User: The target is hydroxymethylglutaryl-CoA reductase from an Anaerolineae bacterium, possibly just one domain: MAVPSFLLKKLYIKGSLKNTAQGFELALKNNLAPGSLIGLGPLKIDETEYPPSAVTMVTPQGEFKGDQVSSKSPLTFAMNTEVKIRVQGEPISEGTHHIVFSVLTREVGRIEFDLTDNLTP

The starting design is an 81-residue minibinder: SEEEEEEEELLEELLDAVFERLMARMPPRISEREFARLVRRIVREMRPRNELERRLLREAERHLRRNYFLMMRIYRARLAQ

The predicted pose of the binder on its target:
């Protein structure tokens, strides 16, 4: 079962893209249906790709590195919960960015986020 | 192209608008046939302003109808909140 991209874009918290001391972060909130993440693909910002090992997911359950997520160690994405996606890397420039995020879920298979956000000072 | 990107953005905006109206009006039990009729009614109520909007609303209708089971799953999850 494929998930239409307009629904996936609803997960994204617009305006959440910002720089941090170790890189940058963005946030999702599950307003669709409960999900179980069983794999994380690379995150892509414009032309730069970040491996799952550079990603930390900050959830109500705790912090999990992207490469720790598997079918044996799933990450629950419950309704109305927020997950902050913290990425280790260089700061992101001011302005508009294209973000691609790929995850494997137990419920609907692989899904891919394709969205645009603006990073403000 | 820039025109294709703008059209895709409009389609996604229309899809989202129809989706939220659907979630607000869907009964707890609805057959696939009744679901299709509800989606069509919502699309008609949105009164397209031009030929592009009319075409994209028809596309949005087809997209949502094709996804009946996913729409029911999302609706059920929202009801449980």
């Amino acid at each position: 079962m494929a998930v239409p991209s307009f629904l996936l874009k609803k997960l994204y918290i617009k305006g959440s893209l910002k720089n941090t001391a170790q890189g940058f972060e963005l946030a999702l909130k599950n307003n669709l249906a409960p999900g179980s993440l069983i794999g994380l693909g690379p995150l892509k910002i414009d032309e730069t790709e970040y491996p799952p090992s550079a990603v930390t997911m900050v959830t109500p359950q705790g912090e999990f590195k992207g490469d720790q997520v598997s079918s044996k160690s799933p990450l629950t994405f419950a309704m109305n919960t927020e997950v902050k996606i913290r990425v280790q890397g260089e700061p992101i420039s001011e302005g508009t960015h294209h973000i691609v995020f790929s995850v494997l879920t137990r419920e609907v298979g692989r899904i891919e986020f394709d969205l645009t956000d603006n990073l403000t000072p | 192209s820039e025109e294709e990107e703008e059209e895709e953005e409009l389609l996604e905006e229309l899809l989202d608008a129809v989706f939220e109206r659907l979630m607000a009006r869907m009964p707890p039990r609805i057959s696939e046939r009744e679901f299709a009729r509800l989606v069509r009614r919502i699309v008609r109520e949105m009164r397209p302003r031009n030929e592009l909007e009319r075409r994209l609303l028809r596309e949005a209708e087809r997209h949502l109808r094709r996804n009946y089971f996913l729409m029911m799953r999302i609706y059920r999850a929202r009801l449980a909140q």

Where does it sit?

Expert: Binder helices 1 and 3 meet the target's N-terminal segment, including Phe6, Leu7 and Lys10 on a helix. Helix 3 also reaches the target's Asn31 to Pro34 loop, Met79 and Asn80. All structures and binding changes here are computed, not measured.

User: Binder Glu20 forms a salt bridge with target Lys10. Does Glu20Gln improve binding, or is it a liability?

Expert: It's a predicted liability, so the starting design remains the reference. Glutamine only grazes target Asn31. Contacts shift elsewhere too, but the lost charge pair is the likely cost.

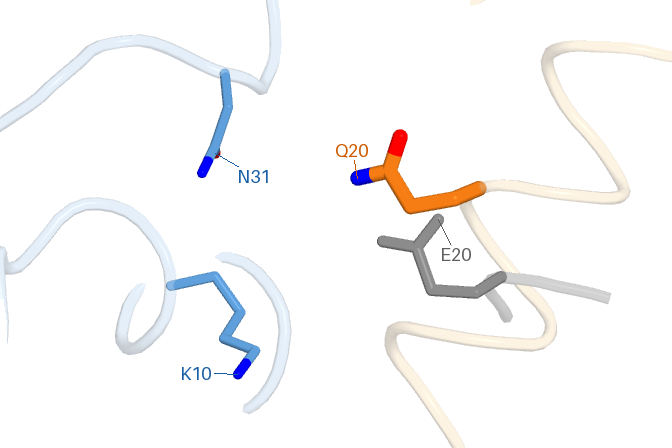
Glu20Gln, with the old side chain gray, the new one orange, and target Lys10 and Asn31 blue. These views use one predicted model apiece and draw its polar contacts as dashes; the description keeps to bonds found in a majority of the models.

User: Binder Arg78 hydrogen-bonds to the target's Asn31 backbone, near the like charge of Lys10. Does the Arg78Tyr variant show enhanced affinity over the reference?

Expert: No, predicted affinity is greatly diminished. No reliable bound arrangement emerges, so contacts cannot explain why; tyrosine may be too bulky here.

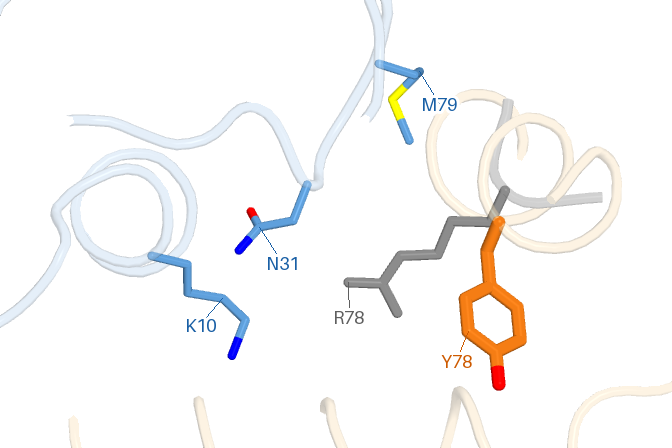
Arg78Tyr with target Lys10, Asn31 and Met79.

User: Binder Asp16 also forms a salt bridge with target Lys10. Does Asp16Ser help or hurt?

Expert: Neither, in the prediction, and it isn't kept. Serine hydrogen-bonds to the same lysine, which may compensate for the lost bridge.

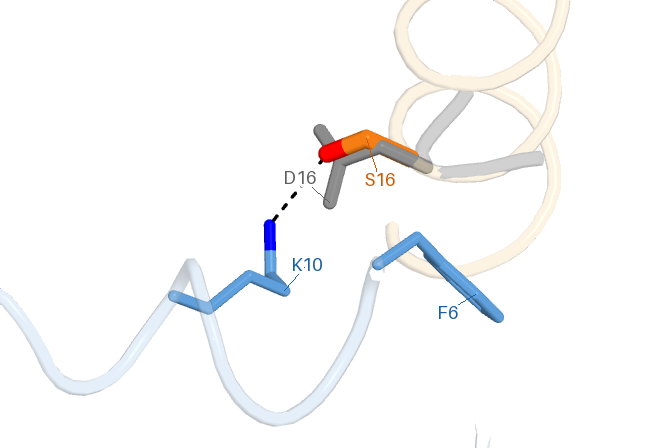
Asp16Ser with target Phe6 and Lys10.

User: How would you characterise the impact of Asp16Glu, at that same salt bridge, on the bound state?

Expert: The modelled bound state is destabilised. Glutamate keeps the bridge and touches target Phe6, but the binder loses packing against target Pro4, Lys9 and Lys10. Since serine is tolerated, the extra length probably unsettles the fit.

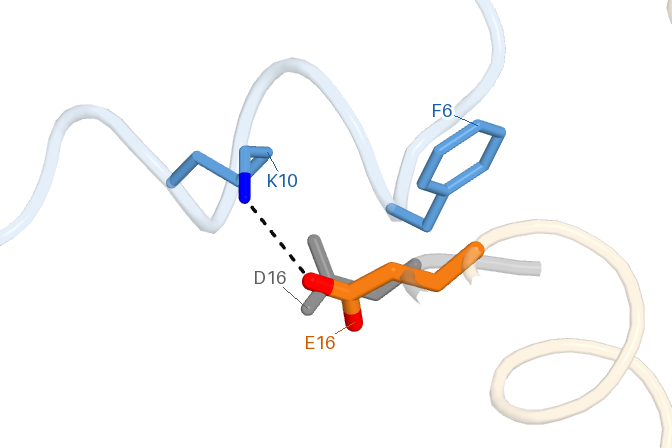
Asp16Glu with target Phe6 and Lys10.

User: Binder Phe19, on helix 1, rests against target Phe6, Leu7 and Lys10. What does Phe19Gln do to the strength of the complex?

Expert: It is predicted to weaken it severely. The binder has no dependable placement, plausibly because a polar amide cannot replace a ring covering hydrophobic surface.

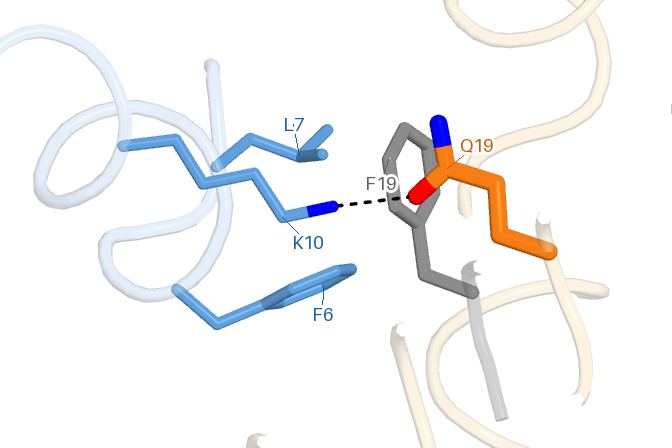
Phe19Gln with target Phe6, Leu7 and Lys10.

User: Back at binder Arg78, beside target Asn31 and Lys10, is Arg78His an improvement or a liability?

Expert: It improves predicted binding, and this variant becomes the reference. Histidine keeps the backbone hydrogen bond and nestles against target Leu32 and Met79. Mostly uncharged and smaller than tyrosine, it probably eases repulsion from the lysine while still fitting.

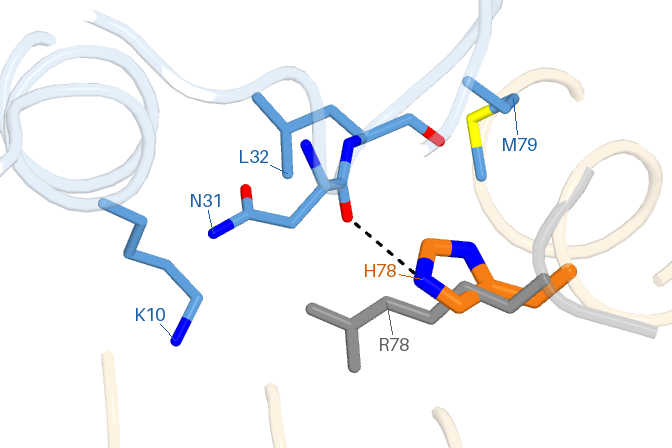
Arg78His with target Lys10, Asn31, Leu32 and Met79.

User: Binder Ile74, on helix 3, touches target Leu7 and Leu32. Does Ile74Val enhance affinity over the reference?

Expert: No, computed affinity is diminished. Valine reaches only target Leu32, and binder Glu12 loses a hydrogen bond to target Ser5. Isoleucine's extra carbon seems necessary to span both leucines.

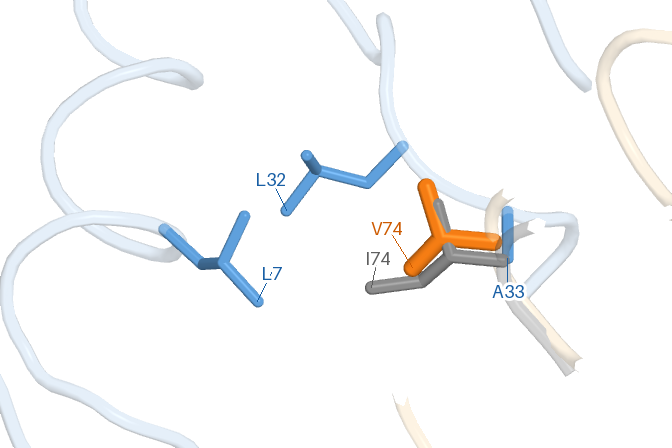
Ile74Val with target Leu7, Leu32 and Ala33.

User: Binder Arg73 hydrogen-bonds to the target's Pro34 backbone and lies against its Glu107. Does Arg73Trp help or hurt?

Expert: It hurts predicted binding badly. Tryptophan contacts target Ala33, Glu107 and Val108, but that packing apparently cannot replace the hydrogen bond and a positive charge near the glutamate.

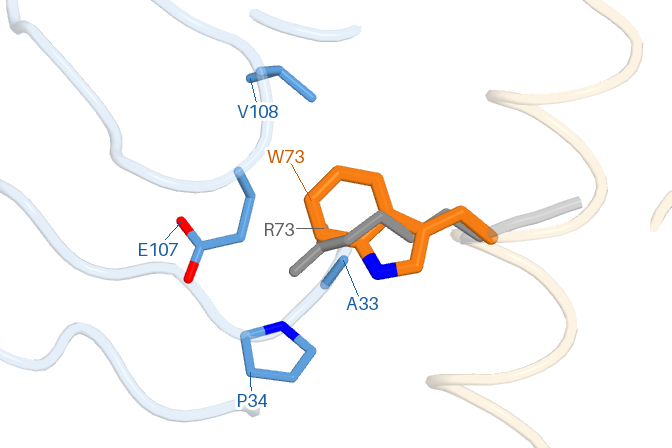
Arg73Trp with target Ala33, Pro34, Glu107 and Val108.

User: Binder Leu15, on helix 1, leans on target Phe6. How does Leu15Val affect the bound state?

Expert: The modelled bound state is strongly destabilised, leaving no trustworthy arrangement to inspect. Valine is shorter and branches near the backbone, so it may miss the ring or weaken the helix.

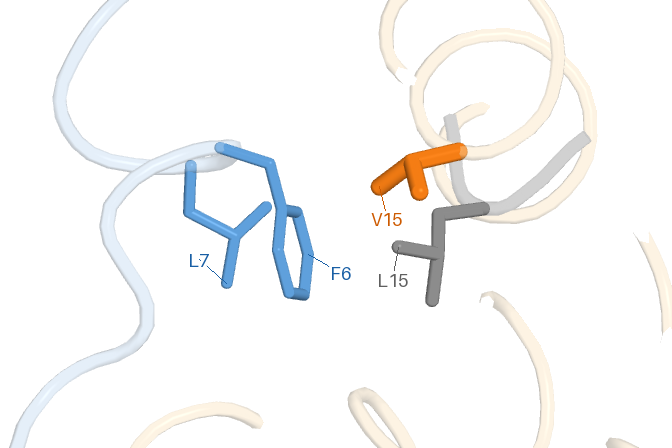
Leu15Val with target Phe6 and Leu7.

User: What does Leu15Gln, at that same contact, do to the strength of the complex?

Expert: It strengthens the predicted complex and joins His78 in the reference. Glutamine still lies against target Phe6, which binder Asp16 now touches too. Given the valine result, reach and helix compatibility may matter more here than hydrophobicity.

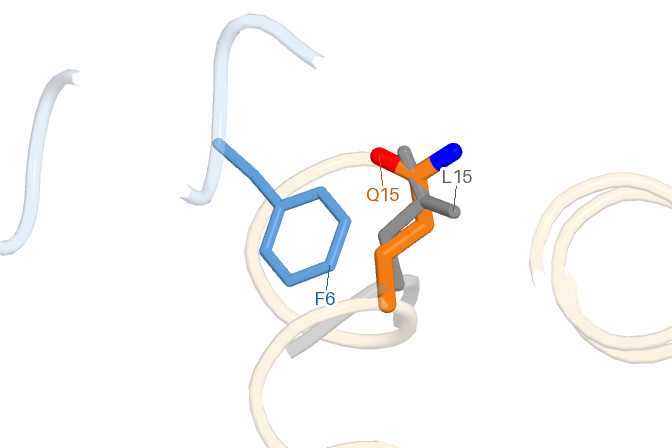
Leu15Gln with target Phe6.

User: Binder Glu8, on helix 1, has no lasting target contact. Does Glu8Gln improve binding, or is it a liability?

Expert: Neither; it's predicted to be neutral and isn't kept. Glutamine also stays clear of the target, so this charge seems unimportant to binding.

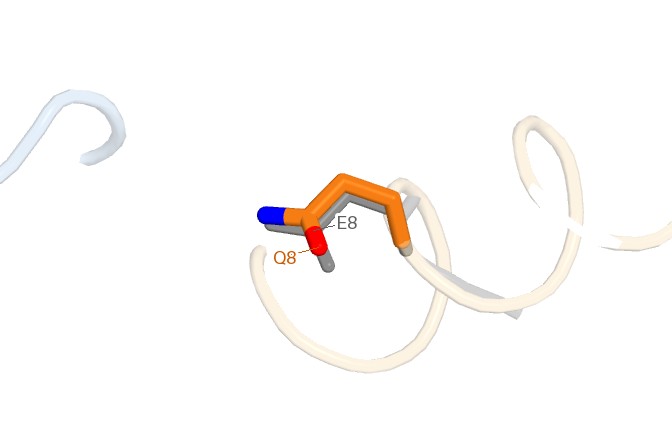
Glu8Gln, with no target residue near enough to draw.

User: Binder Arg47 lies in a loop, off the interface. Does the Arg47Pro variant show enhanced affinity?

Expert: No, expected affinity is comparable, and the reference stands. Proline makes no persistent target contact, though binder Leu70 gains one with target Pro4. The loop apparently tolerates a stiffer backbone.

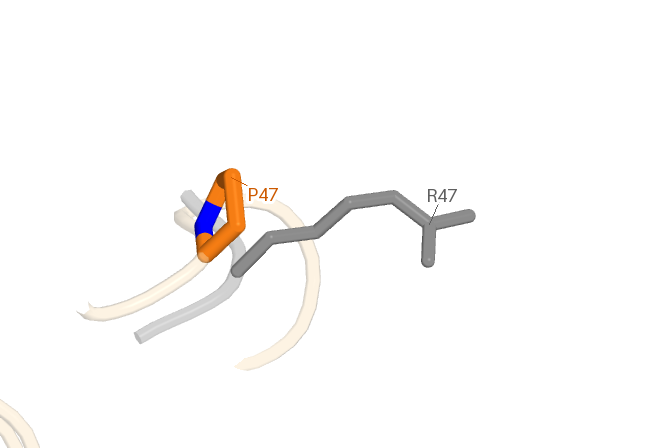
Arg47Pro, with no target residue near enough to draw.

User: Binder Arg65, on helix 3, has no regular partner on the target. Does Arg65Lys help or hurt?

Expert: Neither, by prediction, so arginine stays. Lysine preserves the charge and also finds no partner, which probably explains the indifference.

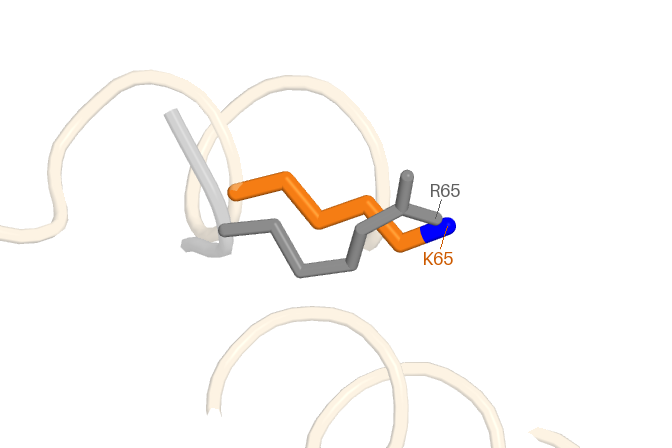
Arg65Lys, with no target residue near enough to draw.

User: Binder Asn67, on helix 3, sits against target Pro4. How would you characterise the impact of Asn67Gly?

Expert: The computed bound state is greatly destabilised. Glycine scarcely reaches the proline. Binder Leu70 gains contact with target Leu7, but binder Glu12 and Asp16 lose target Phe6, and the hydrogen bond to target Ser5 disappears. Removing the side chain and loosening the helix may both contribute.

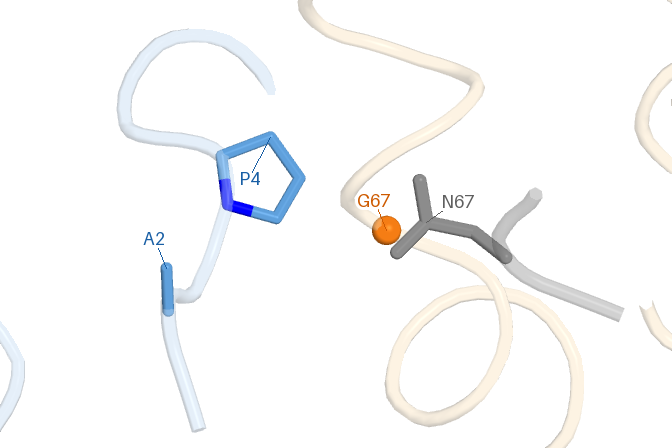
Asn67Gly with target Ala2 and Pro4.

User: Returning to binder Phe19, against target Phe6, Leu7 and Lys10, what does Phe19Leu do to the complex?

Expert: It sharply weakens the predicted complex, and no convincing binding mode remains. Together with the glutamine variant, this suggests that the ring's size and shape matter beyond hydrophobicity alone.

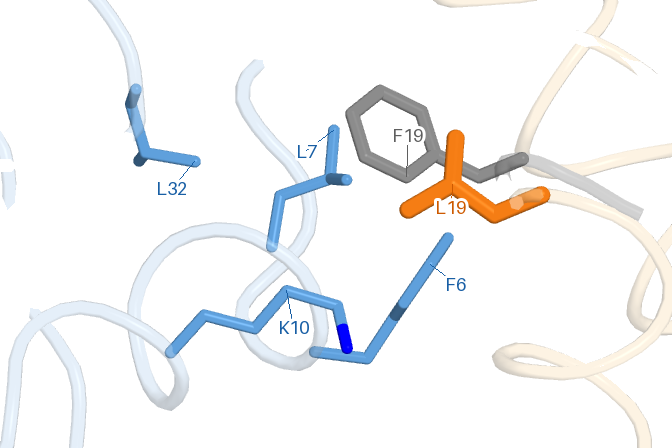
Phe19Leu with target Phe6, Leu7, Lys10 and Leu32.

User: Binder Leu70 touches target Met1 and Val3. Does Leu70Phe help or hurt?

Expert: It hurts modelled binding greatly. The ring contacts target Val3, Pro4, Leu7 and Val108 but leaves Met1, while binder Glu12 loses its hydrogen bond to target Ser5. The added bulk may push the partners out of alignment.

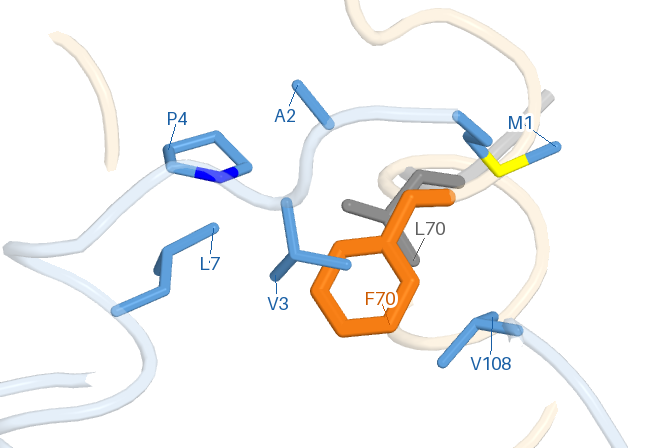
Leu70Phe with target Met1, Val3, Pro4, Leu7 and Val108.

User: Which design is best overall?

Expert: The variant carrying the mutations Leu15Gln and Arg78His, predicted to bind far better than the start: SEEEEEEEELLEELQDAVFERLMARMPPRISEREFARLVRRIVREMRPRNELERRLLREAERHLRRNYFLMMRIYRAHLAQ

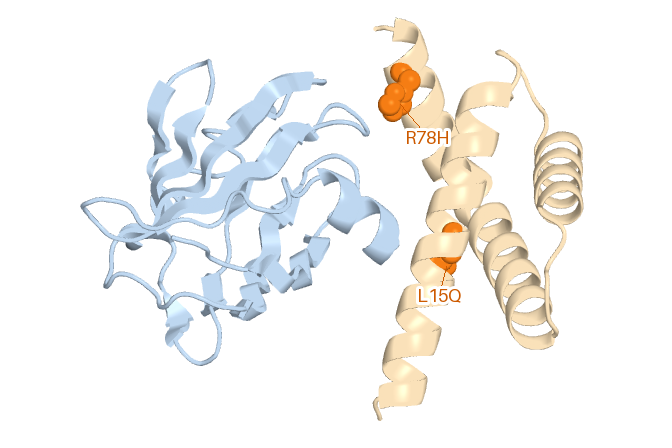
The final complex, with the target pale blue, the binder pale orange, and the Leu15Gln and Arg78His side chains as orange spheres.

User: What does this target want from a binder?

Expert: On binder helix 1, the predictions favor phenylalanine at 19, covering target Phe6, Leu7 and Lys10, with polar residues around it. Glutamine suits 15, and Glu20 supplies a negative charge for target Lys10. Position 16 prefers a short polar side chain, aspartate or serine. Binder Glu12 pairs with target Lys9, though no variant tests it.

On helix 3, they favor Asn67 against target Pro4, aliphatic Leu70 and Ile74 on the hydrophobic surface, and Arg73 and His78 hydrogen-bonding to the target's loop backbone. That bond is the lasting contact of His78, whose extra packing is absent from the final model. Binder Ala77 and Gln81 touch target Met79 but are untested.

The predictions disfavor large aromatics at 70, 73 and 78, valine at 15 or 74, glycine at 67, a longer acid at 16, and losing the ring at 19 or the charge at 20. Positive charge at 78, beside target Lys10, also seems best avoided. The mutations off the interface, at 8, 47 and 65, leave predicted binding about the same.